Client: The site I want to cover on this target is awkward: a greasy patch of aliphatic and aromatic side chains lies among acidic residues and loops with exposed backbone. A binder has to bury the grease without stranding charge, and still satisfy the polar rim. The target is a calcium-binding protein from Nostoc, perhaps only one domain of it, and the binder is a 68-residue helical miniprotein.
Target sequence: MADYRIRFSDPNDPLAVFQYDTEITGTQFNNRLQGTNSSDLIRGGAGNDTLLGGNGNDILIGIGNYNETDRDVLTGGGGVDIYVAGNGEANFYNNPTGDAIITDYNSSETIVINGDRELRFAAKSVANVGTSSPDLIISAGNLSQVIIQDFGSTNNLNFFKTDYEGENDLGGVFLV
Starting binder: MSPEHYEEAFKLAIRVYKETGNPEKAIQAFLEFQERVLEEHPEEKNPLPPEKIRNIVLFGISELEARR

Folding the sequences together gives this model.
């Protein structure tokens, strides 16, 4: 029943909207997945994964099993990357100890989170994440979804919610 | 732009896509909206780069198409 993959789908042509050169999919174990110098789609699957995009415009999806602890470490590298922690239907990190740590985010890049539940932003130094500099924690309800390493302020973030009054059928996607 | 203006730009882009079936026109509508807002509200700094706008609009279109 469970599908470990998220489709950026057009029902007839899921690749027509996003182009990537290589798809790399992890297993149910802890994986270290290294992208190429081209645009990559990298899916961690279950387990605590490390995803390294490399150069190119990459899409990094740490996706875990809802019934397991998942903490993924995502490094986009060069290029303009997309980090996906949820879609219009749900967030993917639904466990008290699971989330995605993004190590090198910059404001030209995009983080995708489901915002049906109010998102909360907290700046603090998270143990074993980066340096002593504050990180930014993005939570849905009481569950951490994304930690932006050493990025302890919302001052340079641009973010918005896509669902308003039901006029678009995107659900509660929140883009950062 | 403010969060409210970004939400307006995205709503416009999705409407343009729904009306035309054309992702590039949707992206352009977002870009033109942003240019107009920044002219009218010069205090709103940090415009979105074009590639981020493209990614945002394309993601919205992908989610919309997945629900059709």

Consultant: Everything here is computed, not measured: a structure prediction model supplies the poses, and its rating of each mutant's interface stands in for binding. In the starting model, the binder's helix 1 lies near the target's F160, T162 and Y164, while helix 3 crosses V17, F18, I82 and V112. I call the best design so far the incumbent; at first, that is the starting binder.

Client: Take the K11E and A66E mutations together. Is the mutant predicted to bind better or worse than the incumbent?

Consultant: Worse, by prediction, so the incumbent stays. K11, on helix 1, rests against the target's Y164, with acidic D163 and E165 next to it in sequence. A66, near the end of helix 3, has no steady contact. The mutant's pose is too uncertain to say what either glutamate touches. Reversing the charge at 11 in acidic surroundings is a likely problem, though the pair can't be separated.

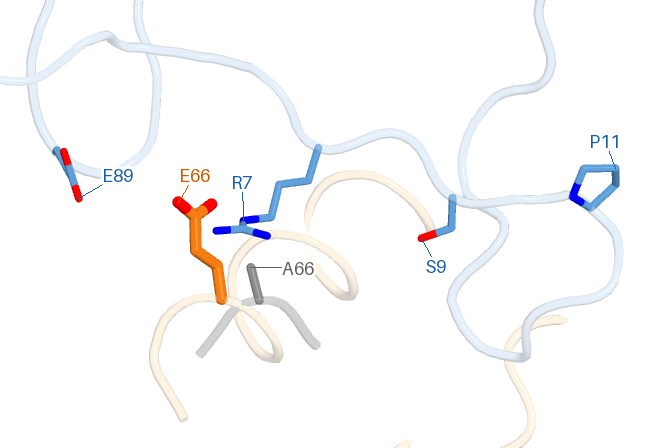
A66E, with the old side chain in gray, the new one in orange and target residues R7, S9, P11 and E89 in blue. Dashes in these pictures mark polar contacts in a single prediction; the description keeps to bonds found in a majority of the models.

Client: Next, E43D with K52R. Relative to the incumbent, is this mutant a tighter or a looser predicted binder?

Consultant: Looser, according to the model, and the incumbent is kept. E43 sits in a loop without a steady target contact. K52, on helix 3, matters more on paper: its side chain hydrogen-bonds to the backbone of the target's S107 and E109 and lies against S108. No reliable pose shows what R52 does instead. Arginine keeps the positive charge but is bulkier, which may not suit this spot.

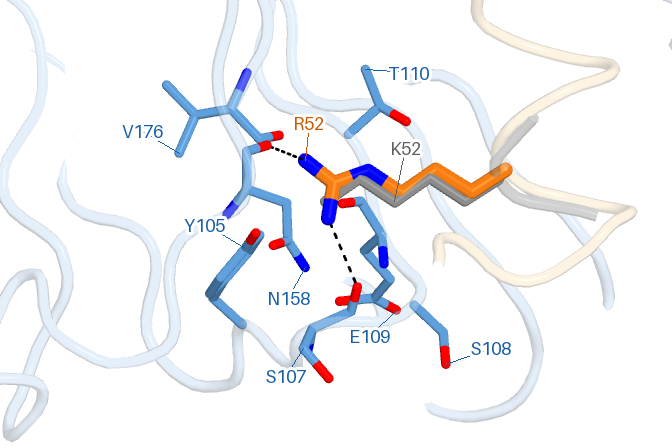
K52R beside target residues Y105, S107, S108, E109, T110, N158 and V176.

Client: If I introduce E51F and E63D, both on helix 3, does predicted binding go down?

Consultant: Yes, it is predicted to drop, and neither mutation is carried forward. E51 lies against the target's V80. E63 touches N87, and its side chain hydrogen-bonds to the backbone of G88. The mutant's contacts can't be read with confidence. Aspartate is shorter than glutamate, so D63 may not reach G88 as well, but F51 could equally be at fault.

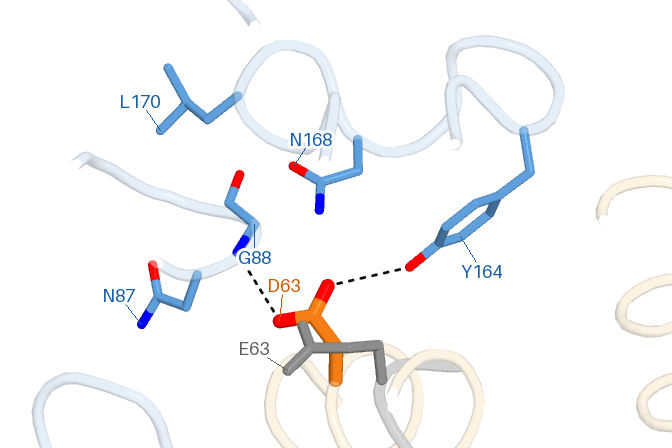
E63D beside target residues N87, G88, Y164, N168 and L170.

Client: Would the M1I and L58M mutant be predicted to bind more weakly than the incumbent, or more strongly?

Consultant: Probably neither; the two are predicted to be roughly equal, so the incumbent remains. Residue 1, in the loop before helix 1, has no steady contact before or after. On helix 3, M58 still covers the target's V17 and F18, as L58 does. Elsewhere, I14 gains L170 and the K52 side chain gains a hydrogen bond to the backbone of V176. Leucine and methionine are both greasy and similar in size, which fits the even result.

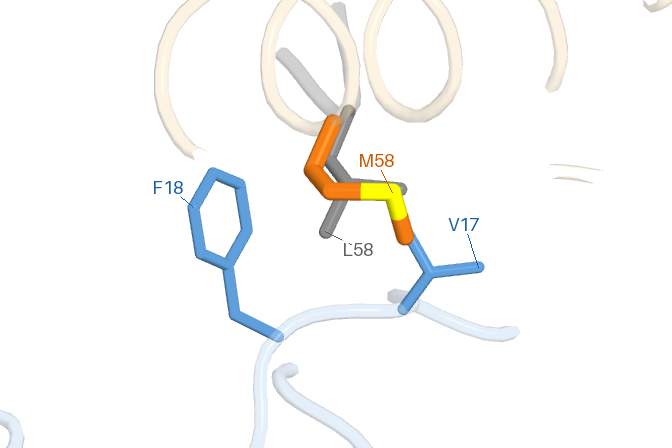
L58M beside target residues V17 and F18.

Client: What is the predicted impact of F10L plus L58M on binding strength?

Consultant: Predicted binding strength decreases, and the incumbent holds. F10, on helix 1, packs against the target's T162 and L170; L58 again covers V17 and F18. The mutant has no dependable pose. Leucine is smaller than phenylalanine and has no aromatic ring, so it probably fills the space at 10 less well. L58M looks harmless alongside M1I, which points towards F10L without proving it.

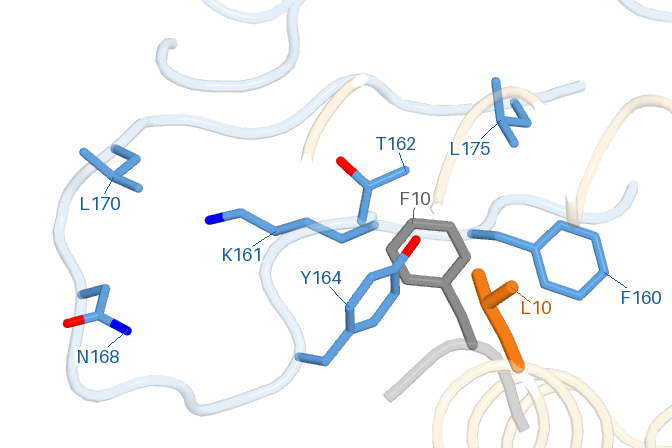
F10L beside target residues F160, K161, T162, Y164, N168, L170 and L175.

Client: How does predicted binding shift, if at all, with K11H and N55L?

Consultant: It shifts downward in the prediction, leaving the incumbent in place. K11 still lies on the target's Y164, and N55, on helix 3, sits against I82. The new contacts are unclear. Histidine is mostly uncharged at neutral pH, so H11 probably gives up much of lysine's appeal near D163. A leucine facing I82 sounds reasonable, and nothing in the contacts says whether L55 helps or hurts.

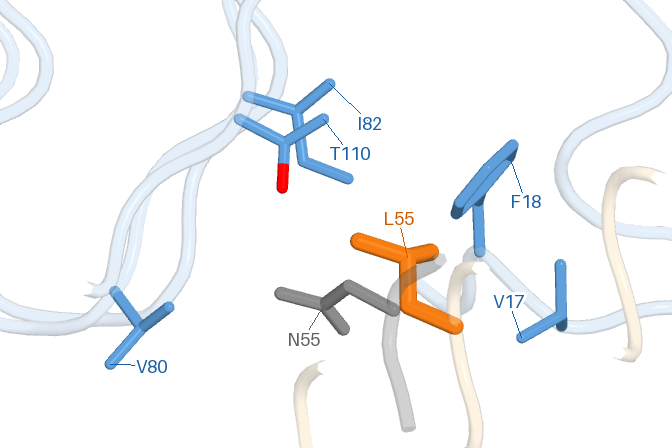
N55L beside target residues V17, F18, V80, I82 and T110.

Client: Now F10I with N55R. Is that predicted to be better or worse than the incumbent?

Consultant: Much worse, on the model's reckoning; the incumbent stands. The same two neighborhoods are involved: F10 against the target's T162 and L170, N55 against I82. Again, the mutant's pose is too doubtful to list new contacts. Isoleucine, like leucine, lacks the ring and bulk of phenylalanine. R55 also brings a large charged group towards I82, so the loss can't be pinned on either mutation.

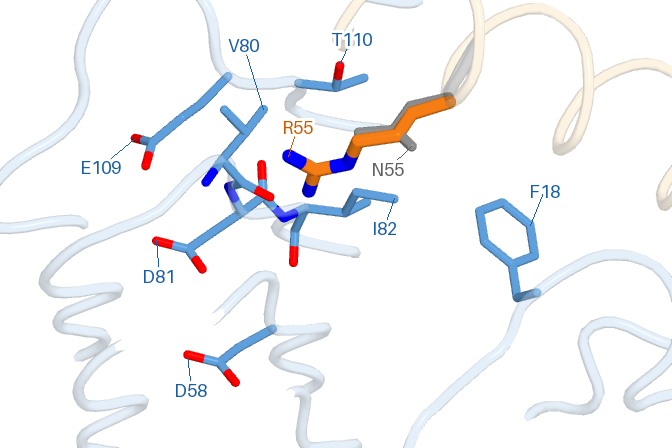
N55R, laid onto the earlier design's pose, beside target residues F18, D58, V80, D81, I82, E109 and T110.

Client: K52R returns, this time with S62D. Is the mutant a tighter or a looser predicted binder than the incumbent?

Consultant: Looser, as modelled, and the incumbent is unchanged. K52 brings its side-chain hydrogen bonds to the backbone of the target's S107 and E109. S62, further along helix 3, only grazes V17 and F18. No firm pose exists for the mutant. D62 would put a negative charge beside greasy residues, a plausible cost, while K52R now appears in two weaker predictions with different partners.

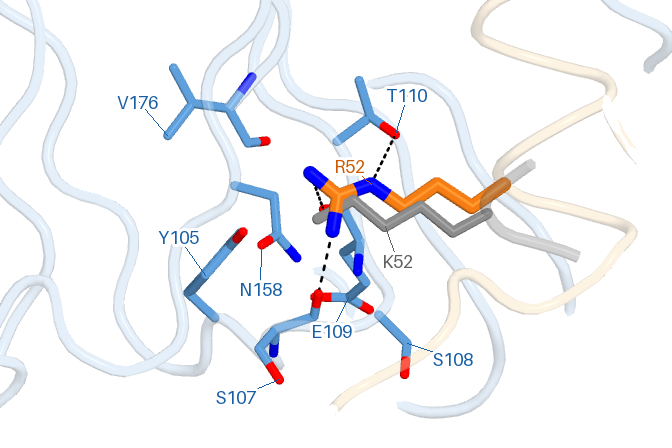
K52R beside target residues Y105, S107, S108, E109, T110, N158 and V176.

Client: And if I introduce K11R and F59W, does predicted binding go down?

Consultant: No, it goes up, and by a large margin in the prediction. This mutant becomes the incumbent, carrying R11 and W59. R11 keeps lysine's place against the target's Y164. On helix 3, F59 touches F18, V112 and V173; W59 instead covers I6, F18, I82, V84 and V112, while E63 picks up V173. Tryptophan's larger aromatic surface probably buries more of the greasy patch, though R11 may contribute too.

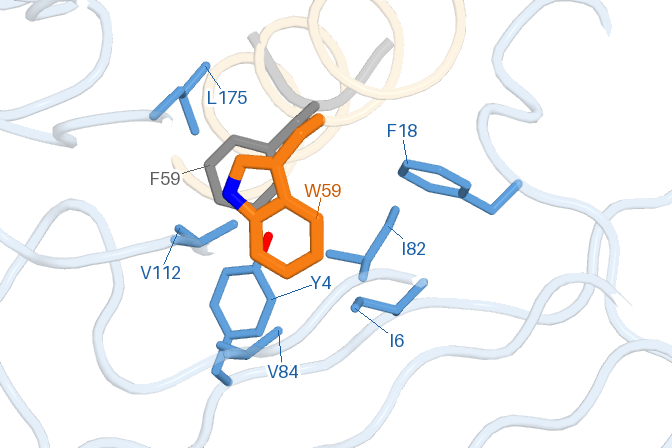
F59W beside target residues Y4, I6, F18, I82, V84, V112 and L175.

Client: On that background, would F10K with S62Q be predicted to bind more weakly or more strongly?

Consultant: More weakly, most likely, and by a lot; the R11 and W59 design stays the incumbent. There, F10 packs against the target's F160, T162 and L170, and S62 just brushes V17 and F18. The mutant's contacts can't be trusted. Lysine replaces an aromatic ring with a charged chain among partly greasy neighbors, a likely penalty, although S62Q changes too.

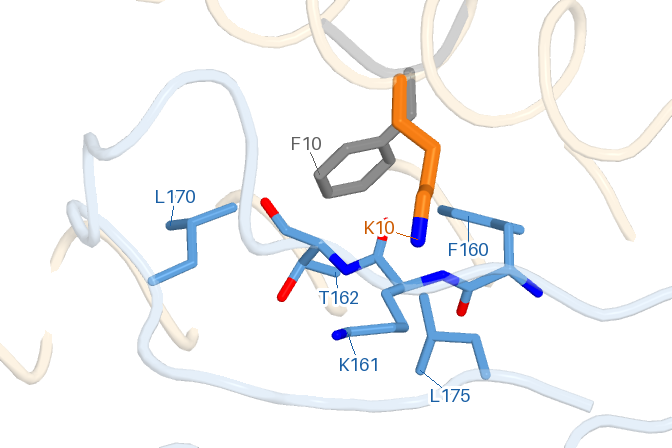
F10K, laid onto the earlier design's pose, beside target residues F160, K161, T162, L170 and L175.

Client: What is the predicted impact of F10V and N46P on binding strength?

Consultant: Predicted strength falls sharply, so the incumbent is retained. V10 still touches the target's F160, T162 and L170, but valine is smaller and probably fills less space there. N46, in a loop, has a marginal touch on N158 that P46 lacks. Elsewhere, Y6 loses its hydrogen bond with N158, E63 loses L170, and R67 loses a side-chain hydrogen bond to the backbone of L170. K18 gains one to the backbone of E167.

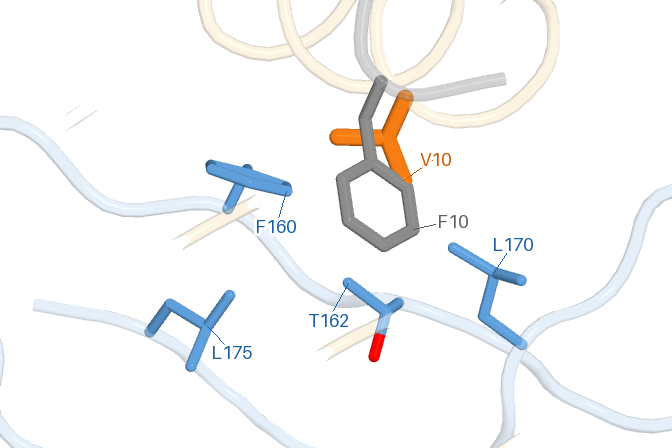
F10V beside target residues F160, T162, L170 and L175.

Client: How does predicted binding shift with L58T and W59F?

Consultant: Far downward, according to the model, and the incumbent keeps L58 and W59. T58 still meets the target's V17 and F18. F59 keeps F18 and V112 but gives up I6, I82 and V84, and E63 loses V173. K52 gains E109, and the S62 side chain gains a hydrogen bond to the backbone of R7. The likeliest reason is less greasy surface, since both replacements reduce it; their shares are unknown.

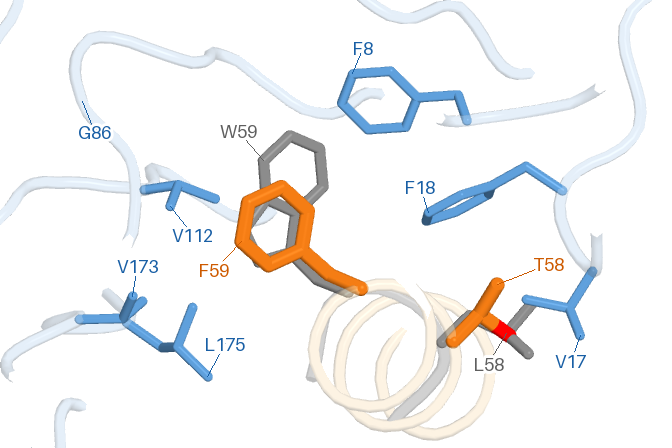
W59F and L58T beside target residues F8, V17, F18, G86, V112, V173 and L175.

Client: Consider Y17W, on helix 1, and G21V, in the loop after it. Better or worse than the incumbent, by prediction?

Consultant: Worse is the prediction, and neither mutation is kept. Y17 and G21 have no steady target contact; W17 barely reaches P14, and V21 reaches nothing. The changes elsewhere are mixed. Y6 gains the target's V176 but loses N158, including a hydrogen bond, and I56 loses L175. I14 and R15 both gain Y164. These contacts don't settle why the mutant fares worse.

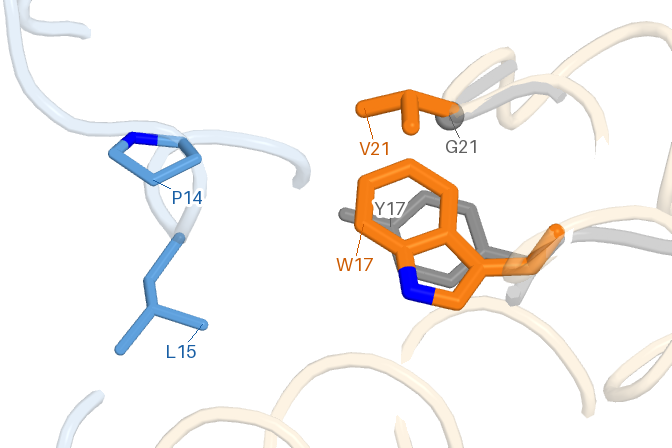
Y17W and G21V beside target residues P14 and L15.

Client: With Y6Q and F10K, is the mutant a tighter or a looser predicted binder?

Consultant: Much looser, in the model's view, so the incumbent stays. Both positions are on helix 1. Y6 packs against the target's N158 and F160 and hydrogen-bonds with N158; F10 covers F160, T162 and L170. The replacements have no reliable placement. Two aromatic rings give way to polar or charged chains, which probably leaves F160 poorly covered. The mutations aren't separated.

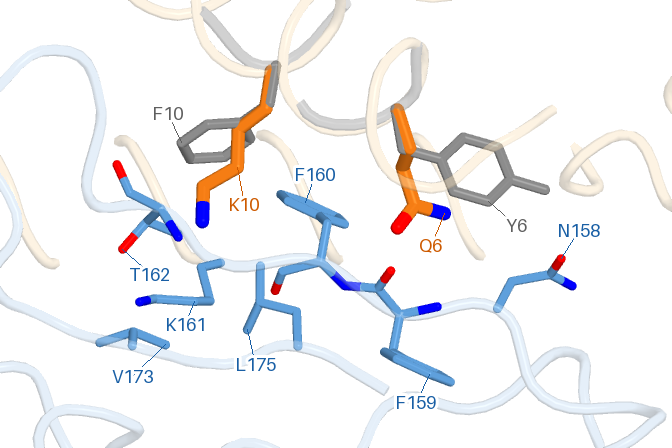
F10K and Y6Q, laid onto the earlier design's pose, beside target residues N158, F159, F160, K161, T162, V173 and L175.

Client: If I introduce E51A and A66M, does predicted binding go down?

Consultant: No, the prediction is a plain gain, and this mutant becomes the incumbent. A51 still rests on the target's V80, now without a charge. A66 has no steady contact, whereas M66 packs against P14, so added greasy contact is a plausible reason. There are losses too: Y6's hydrogen bond with N158, F10's contact with L170 and W59's with I82. The pair can't be split.

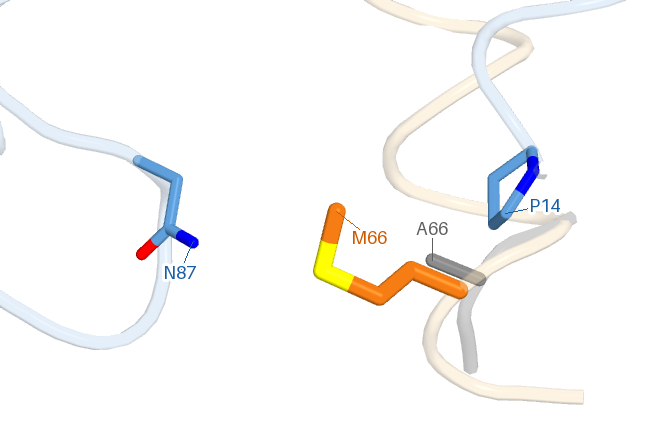
A66M beside target residues P14 and N87.

Client: Which design is best overall, then?

Consultant: That last mutant: the starting binder plus K11R, E51A, F59W and A66M. It is predicted to bind far better than the start, though whether it binds in reality is unknown.
Final binder: MSPEHYEEAFRLAIRVYKETGNPEKAIQAFLEFQERVLEEHPEEKNPLPPAKIRNIVLWGISELEMRR

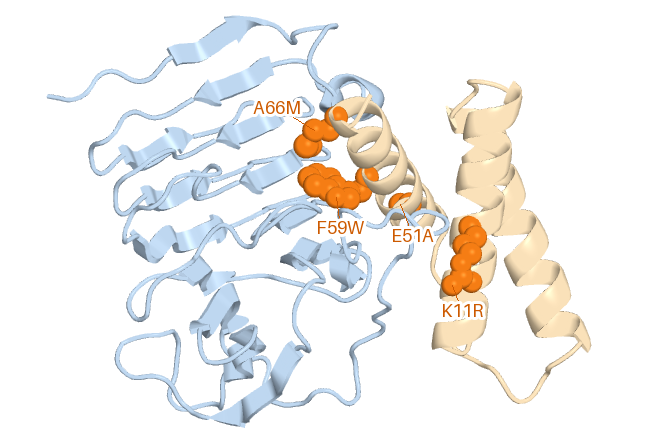
The whole final complex, with the target in pale blue, the binder in pale orange and the side chains that differ from the start as orange spheres.

Client: What does this target want from a binder?

Consultant: The predictions favor a greasy helix 3 with W59 at its center, over the target's L15, F18, V84 and V112. L58 covers V17 and F18; methionine seems tolerable there, while threonine appears only in a much weaker pair. M66 adds P14, and a small A51 suits V80, whereas F51 sits in a losing pair.

On helix 1, keep F10 against F160, T162 and Y164. Leucine, isoleucine, valine and lysine all accompany weaker predictions, always with a second mutation. Y6 also covers F160, and its one replacement, glutamine, comes with F10K.

For the polar rim, keep K52, whose side chain hydrogen-bonds to the backbone of S107 and E109, and E63, which does the same with G88. Position 11 favors a positive charge: R11 forms a salt bridge with D163 in the final model, while glutamate and histidine occur in weaker mutants.

Avoid shrinking the aromatics, putting acid near D163, or adding charge beside the greasy patch. N55 and S62 are best left alone, since every replacement tried there sits in a weaker pair. Because all these mutations come in pairs, treat each lesson as a lead to test singly.